# Nanobody design against THEM4

The target is acyl-coenzyme A thioesterase THEM4 from a Thermoleophilaceae bacterium.

Target sequence: MTLTHHELCFGCGIANLFGLQMEVEPAEGGEGVSGRFFVKQDHQGPPGLAHSGVLACALDEAMALCVLAEGEGEGVRTGRLEVDYVAPAPVGTFVRVDARVERREERRLEVGAEARGVGGERMLIAKASARFDRIDGNPGEAR

Starting nanobody, numbered sequentially rather than by an antibody scheme: QVQLVESGGGLVQPGRSLRLSCAASGYTISKKFVAWYRQAPGKQRELVASILSSGRTYYADSVKGRFTISRDNGKNTVYLQMNSLKPEDTAVYYCNVEDLEYWGQGTQVTVSS

Every structure and outcome here is a computed prediction, not a laboratory measurement.

## 1. R56→S

The binder's R56, in CDR2, lies against target I14 and forms a salt bridge with target E23. With R56→S in place, the binder is predicted to bind far worse than the start, which remains the working design. No reliable pose emerges. Serine is probably too short to reach either partner, and it has no charge to offer the glutamate.

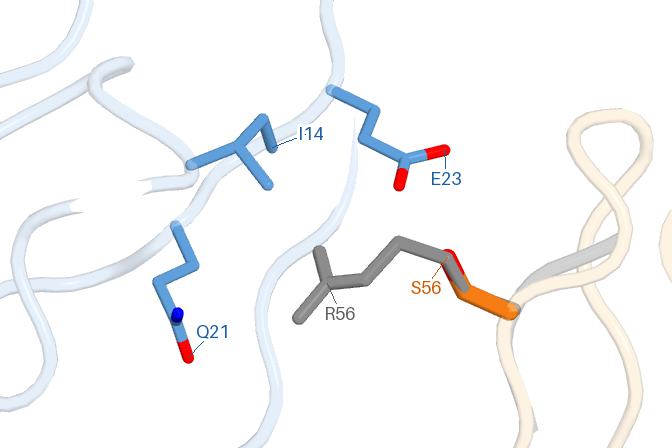
R56→S overlaid on the earlier pose, with the old side chain gray, the new one orange and target I14, Q21 and E23 blue. Each close-up shows one of several predicted models, with close polar atoms joined by dashes; the text goes by what most predictions agree on, which may be fewer bonds.

## 2. F33→I/L52→F

F33 in CDR1 touches target R36, F94 and V118, while L52 in CDR2 touches target E23 and F94. Compared with the working design, this variant ranks far lower for predicted binding. Its placement is uncertain. Both mutations reshape the surface that meets target F94, so either could spoil the fit.

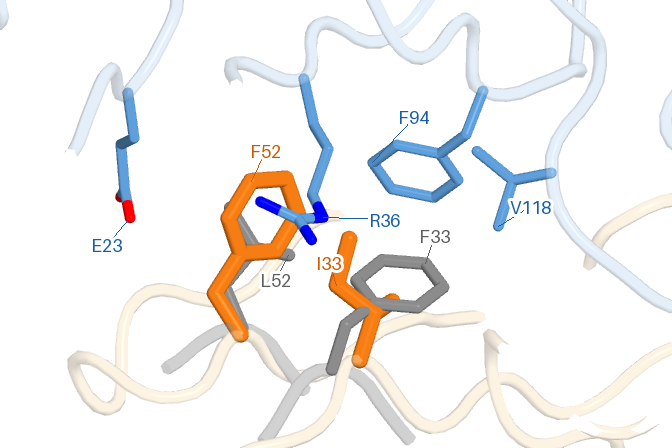
F33→I/L52→F with target E23, R36, F94 and V118.

## 3. F33→L/Y58→S

F33 rests on target R36, F94 and V118, and Y58 in CDR2 on target F38 and F94. The prediction classes this pair as affinity-reducing. There is no dependable pose, but removing two aromatic rings plausibly leaves the target's phenylalanines less well covered.

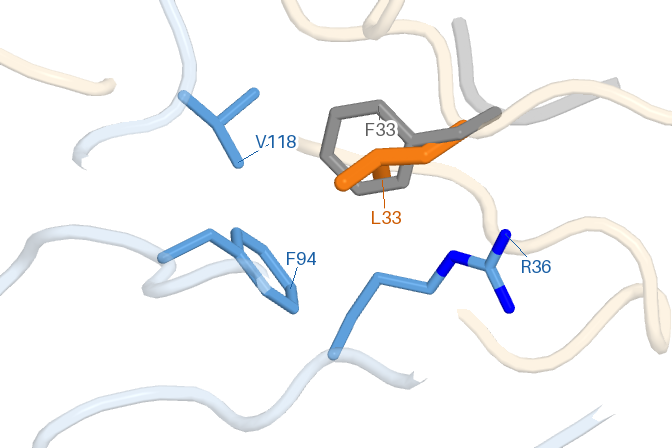
F33→L with target R36, F94 and V118.

## 4. F33→W/D99→I

The ring facing target R36, F94 and V118 grows, and CDR3 loses D99, which pairs with target R96 but sits near the like-charged target E28. Predicted affinity worsens sharply. With the binding mode unresolved, the extra bulk and the lost salt bridge are both possible causes.

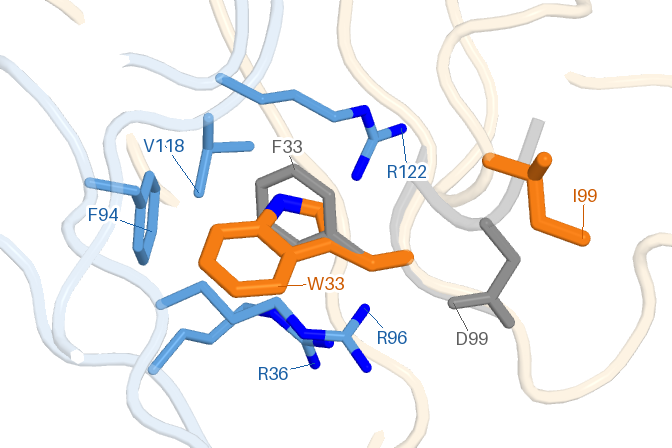
F33→W/D99→I overlaid on the earlier pose, with target R36, F94, R96, V118 and R122.

## 5. S53→D

S53 in CDR2 hydrogen-bonds to target E25. Introduce S53→D and the result is a steep decline in modelled binding. The binder cannot be placed with confidence. Aspartate would put a negative charge beside the glutamate, so repulsion is the likely cause.

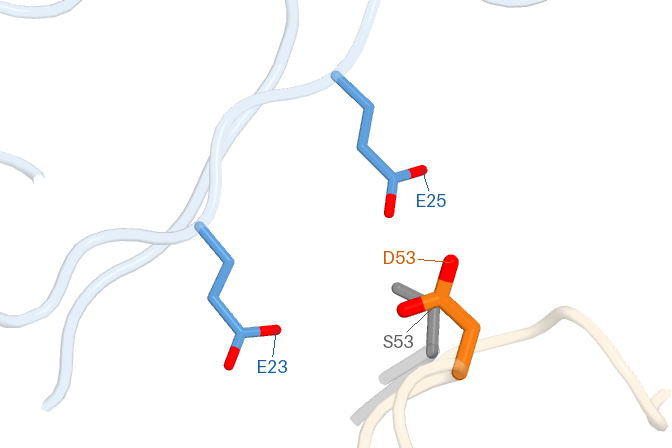
S53→D overlaid on the earlier pose, with target E23 and E25.

## 6. S54→R/R56→Y

Both CDR2 residues hold target E23, S54 by a hydrogen bond and R56 by a salt bridge, and R56 also touches target I14. With both mutations in place, the binder is expected to bind far worse. No clear pose is found. An arginine at 54 apparently cannot stand in for the original pair, although the loop's net charge is unchanged.

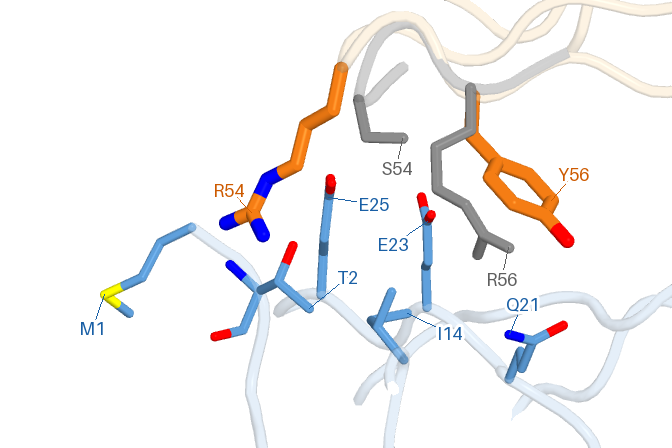
S54→R/R56→Y overlaid on the earlier pose, with target residues including I14, Q21, E23 and E25.

## 7. T57→I

T57 in CDR2 makes no lasting contact with the target. Against the working design, the T57→I variant ranks higher for predicted binding, and the mutation is carried forward.

Isoleucine makes no lasting contact either, and the binder's E98 loses its contacts with target R96 and V118, including a salt bridge to the arginine. The contacts do not explain the gain, though an effect on loop shape is possible.

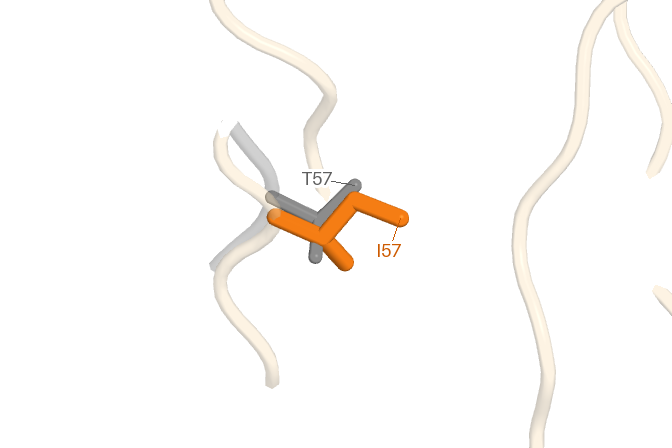
T57→I, with no target residue close enough to draw.

## 8. Y58→I/E98→N

Y58 lies against target F38 and F94, and E98 in CDR3 forms a salt bridge with target R36. This design is classed as strongly affinity-reducing in the prediction. It yields no trustworthy pose. Neutral asparagine cannot keep the salt bridge, which may matter, but the two mutations are not separated here.

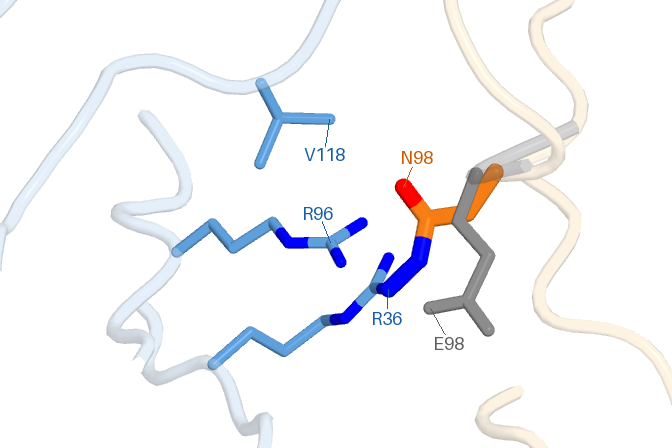
E98→N with target R36, R96 and V118.

## 9. K32→R/D99→L

K32 in CDR1 pairs with target E28, while D99 now only grazes target R96 and R122. Computed affinity for the target falls a long way. The binder's position is unresolved. Since arginine preserves the charge at 32, losing an acid near two target arginines is a reasonable suspect, though neither mutation is tested alone.

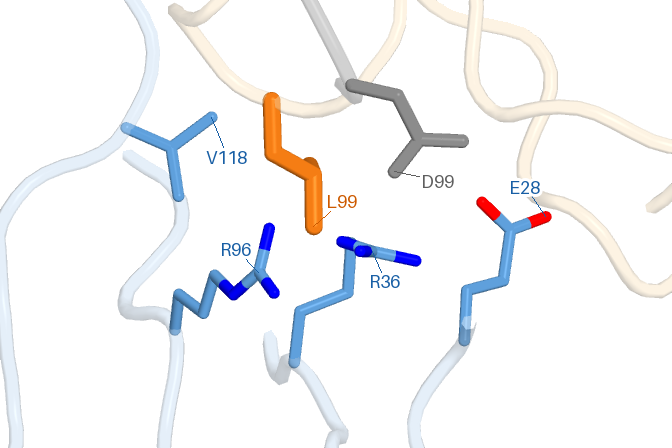
D99→L overlaid on the earlier pose, with target E28, R36, R96 and V118.

## 10. Y58→R

The ring of Y58 covers target F38 and F94. Introducing Y58→R brings a large drop in predicted binding. No convincing complex is modelled, and a charged, flexible side chain is probably a poor partner for this nonpolar patch.

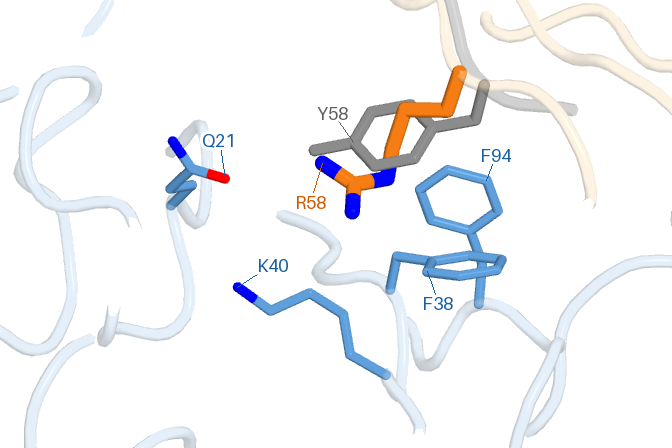
Y58→R with target Q21, F38, K40 and F94.

## 11. F33→W/L100→T

F33 contacts target R36, F94 and V118, whereas L100 in CDR3 has no consistent target partner. With these mutations in place, the binder is predicted to bind worse. Tryptophan keeps the same neighbours and threonine gains none, so the contacts leave the loss unexplained. The larger ring may fit less well, or L100 may help support CDR3.

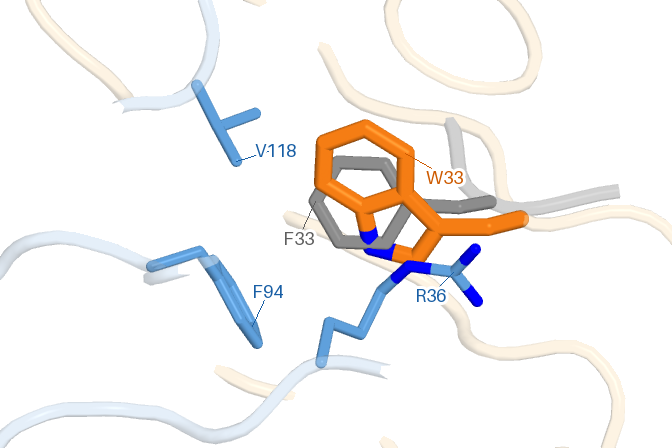
F33→W with target R36, F94 and V118.

## 12. F33→Y/S50→P

F33 and the CDR2 residue S50 both meet target F94, with F33 also reaching target R36 and V118. Set beside the working design, the variant ranks far lower for modelled binding. Its pose is unreliable. Proline could distort the strand leading into the CDR2 loop, and the new hydroxyl at 33 could also contribute.

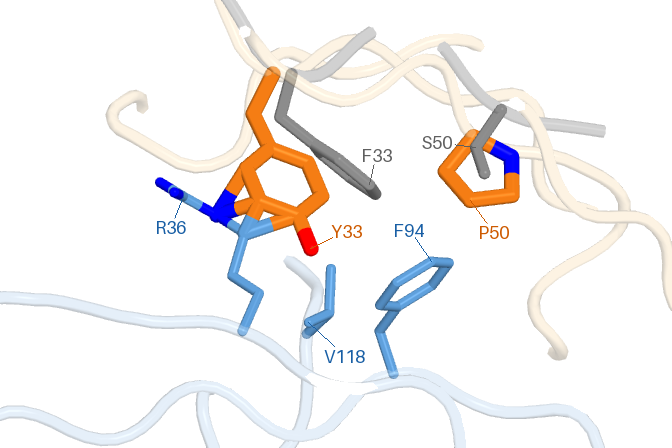
F33→Y/S50→P with target R36, F94 and V118.

## 13. S53→R/Y58→I

S53 hydrogen-bonds to target E25, and Y58 sits on target F38 and F94. The prediction classes the pair as strongly affinity-enhancing, and both mutations join T57→I in the working design.

R53 lies along target E25 and forms a salt bridge with it, while I58 keeps contact with both phenylalanines. The gain comes even though R53 approaches the positive target R36, K32 loses its bridge to target E28, and F33 no longer touches target V118.

Charge pairing at 53 is an attractive explanation, given the opposite result with aspartate, but neither mutation is isolated. Y58→I also appears in design 8, which suggests that the loss there owes much to E98→N or to that particular combination.

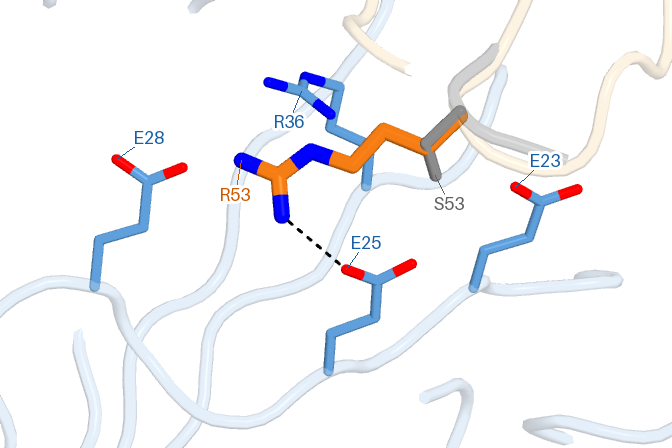
S53→R with target E23, E25, E28 and R36.

## 14. F33→L

In the new working design, F33 rests against target R36 and F94. With F33→L, predicted affinity worsens greatly. Leucine still touches target R36 but misses target F94, and backbone hydrogen bonds are lost between S54 and target E23 and between D99 and target R122. The ring seems to span a gap that leucine cannot, perhaps helping to seat the other loops.

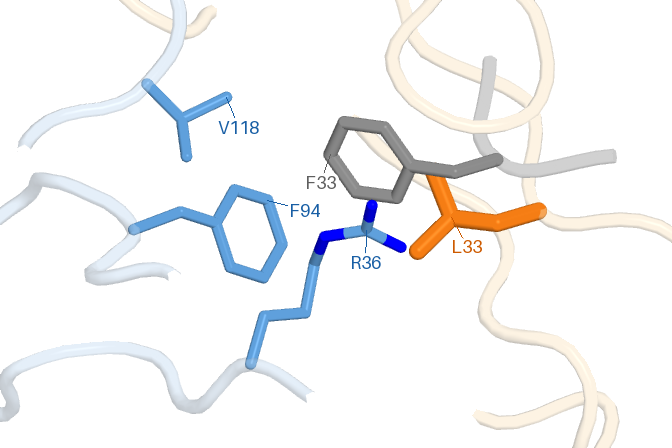
F33→L with target R36, F94 and V118.

## 15. R53→H/R56→Q

R53 forms a salt bridge with target E25. R56 forms one with target E23, touches target I14 and Q21, and hydrogen-bonds to the latter's backbone. Replace both and what follows is a large decline in computed binding.

Histidine keeps contact and hydrogen bonds with the two target glutamates, but glutamine has no stable partner. Both salt bridges are gone, suggesting that largely neutral polar groups are not enough for this acidic patch.

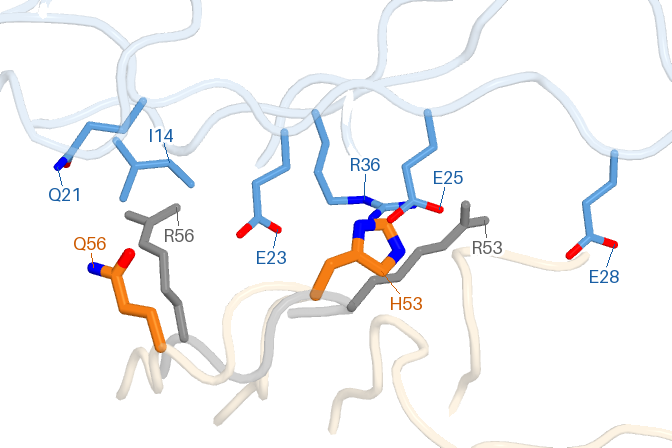
R53→H/R56→Q with target I14, Q21, E23, E25, E28 and R36.

## 16. S50→L

The small side chain of S50 sits against target F94. With S50→L in place, the binder is expected to bind far worse. No well-defined pose results. Leucine usually suits an aromatic neighbour, so the likely problem is lack of room.

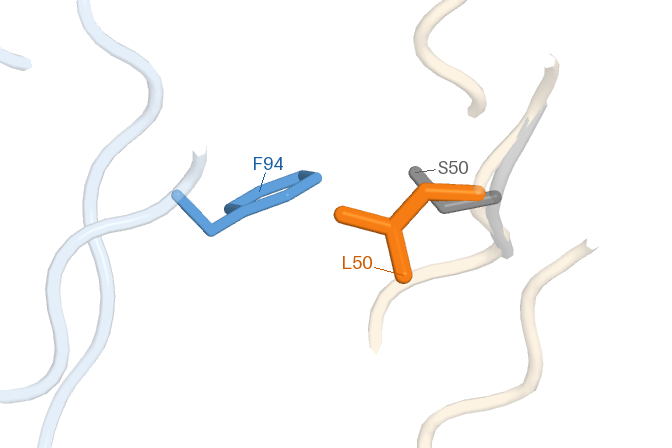
S50→L overlaid on the earlier pose, with target F94.

## 17. F33→Y

F33 touches target R36 and F94, and tyrosine adds only a hydroxyl to its ring. Benchmarked against the working design, the variant ranks far lower for predicted binding. Both contacts persist, and R53 is no longer close to the like-charged target R36, so the contacts do not account for the drop. Partly burying the hydroxyl may be costly.

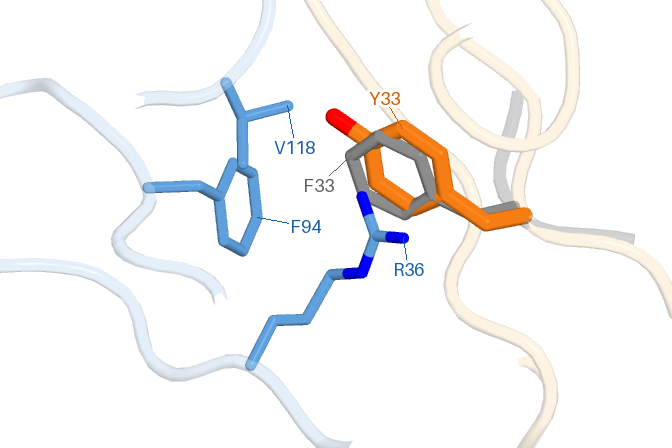
F33→Y with target R36, F94 and V118.

## What the target wants from a binder

The best design overall is design 13, which carries S53→R/T57→I/Y58→I. Its interface is confidently modelled, and it is predicted to bind far better than the start.

Final sequence: QVQLVESGGGLVQPGRSLRLSCAASGYTISKKFVAWYRQAPGKQRELVASILRSGRIIYADSVKGRFTISRDNGKNTVYLQMNSLKPEDTAVYYCNVEDLEYWGQGTQVTVSS

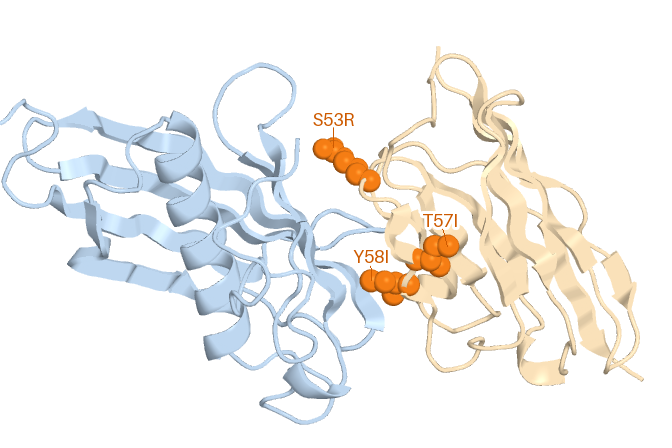
The final complex, with the target pale blue, the binder pale orange and the side chains changed by S53→R/T57→I/Y58→I as orange spheres.

The predictions favor a close, mostly nonpolar fit around target F94, supplied by the binder's F33, L47, S50, L52 and I58, with L47 and I58 also covering target F38. Position 33 does best as phenylalanine and position 50 as a small serine, while 58 accommodates tyrosine or isoleucine. Isoleucine is also favored at 57, without a steady contact to explain it.

Around this core, the predictions favor complementary charges. In CDR2, R53 and R56 pair with target E25 and E23, supported by hydrogen bonds from S54. In CDR3, E98 pairs with target R36, and D99 and E101 with target R122. Framework Y37 and W103 touch target G119, though they, like L47 and E101, are never varied.

The single mutations argue against an acid at 53, serine in place of R56, arginine at 58, bulk at 50, and leucine or tyrosine at 33. Removing the acids at 98 and 99 also looks unfavorable, but that evidence comes only from paired mutations.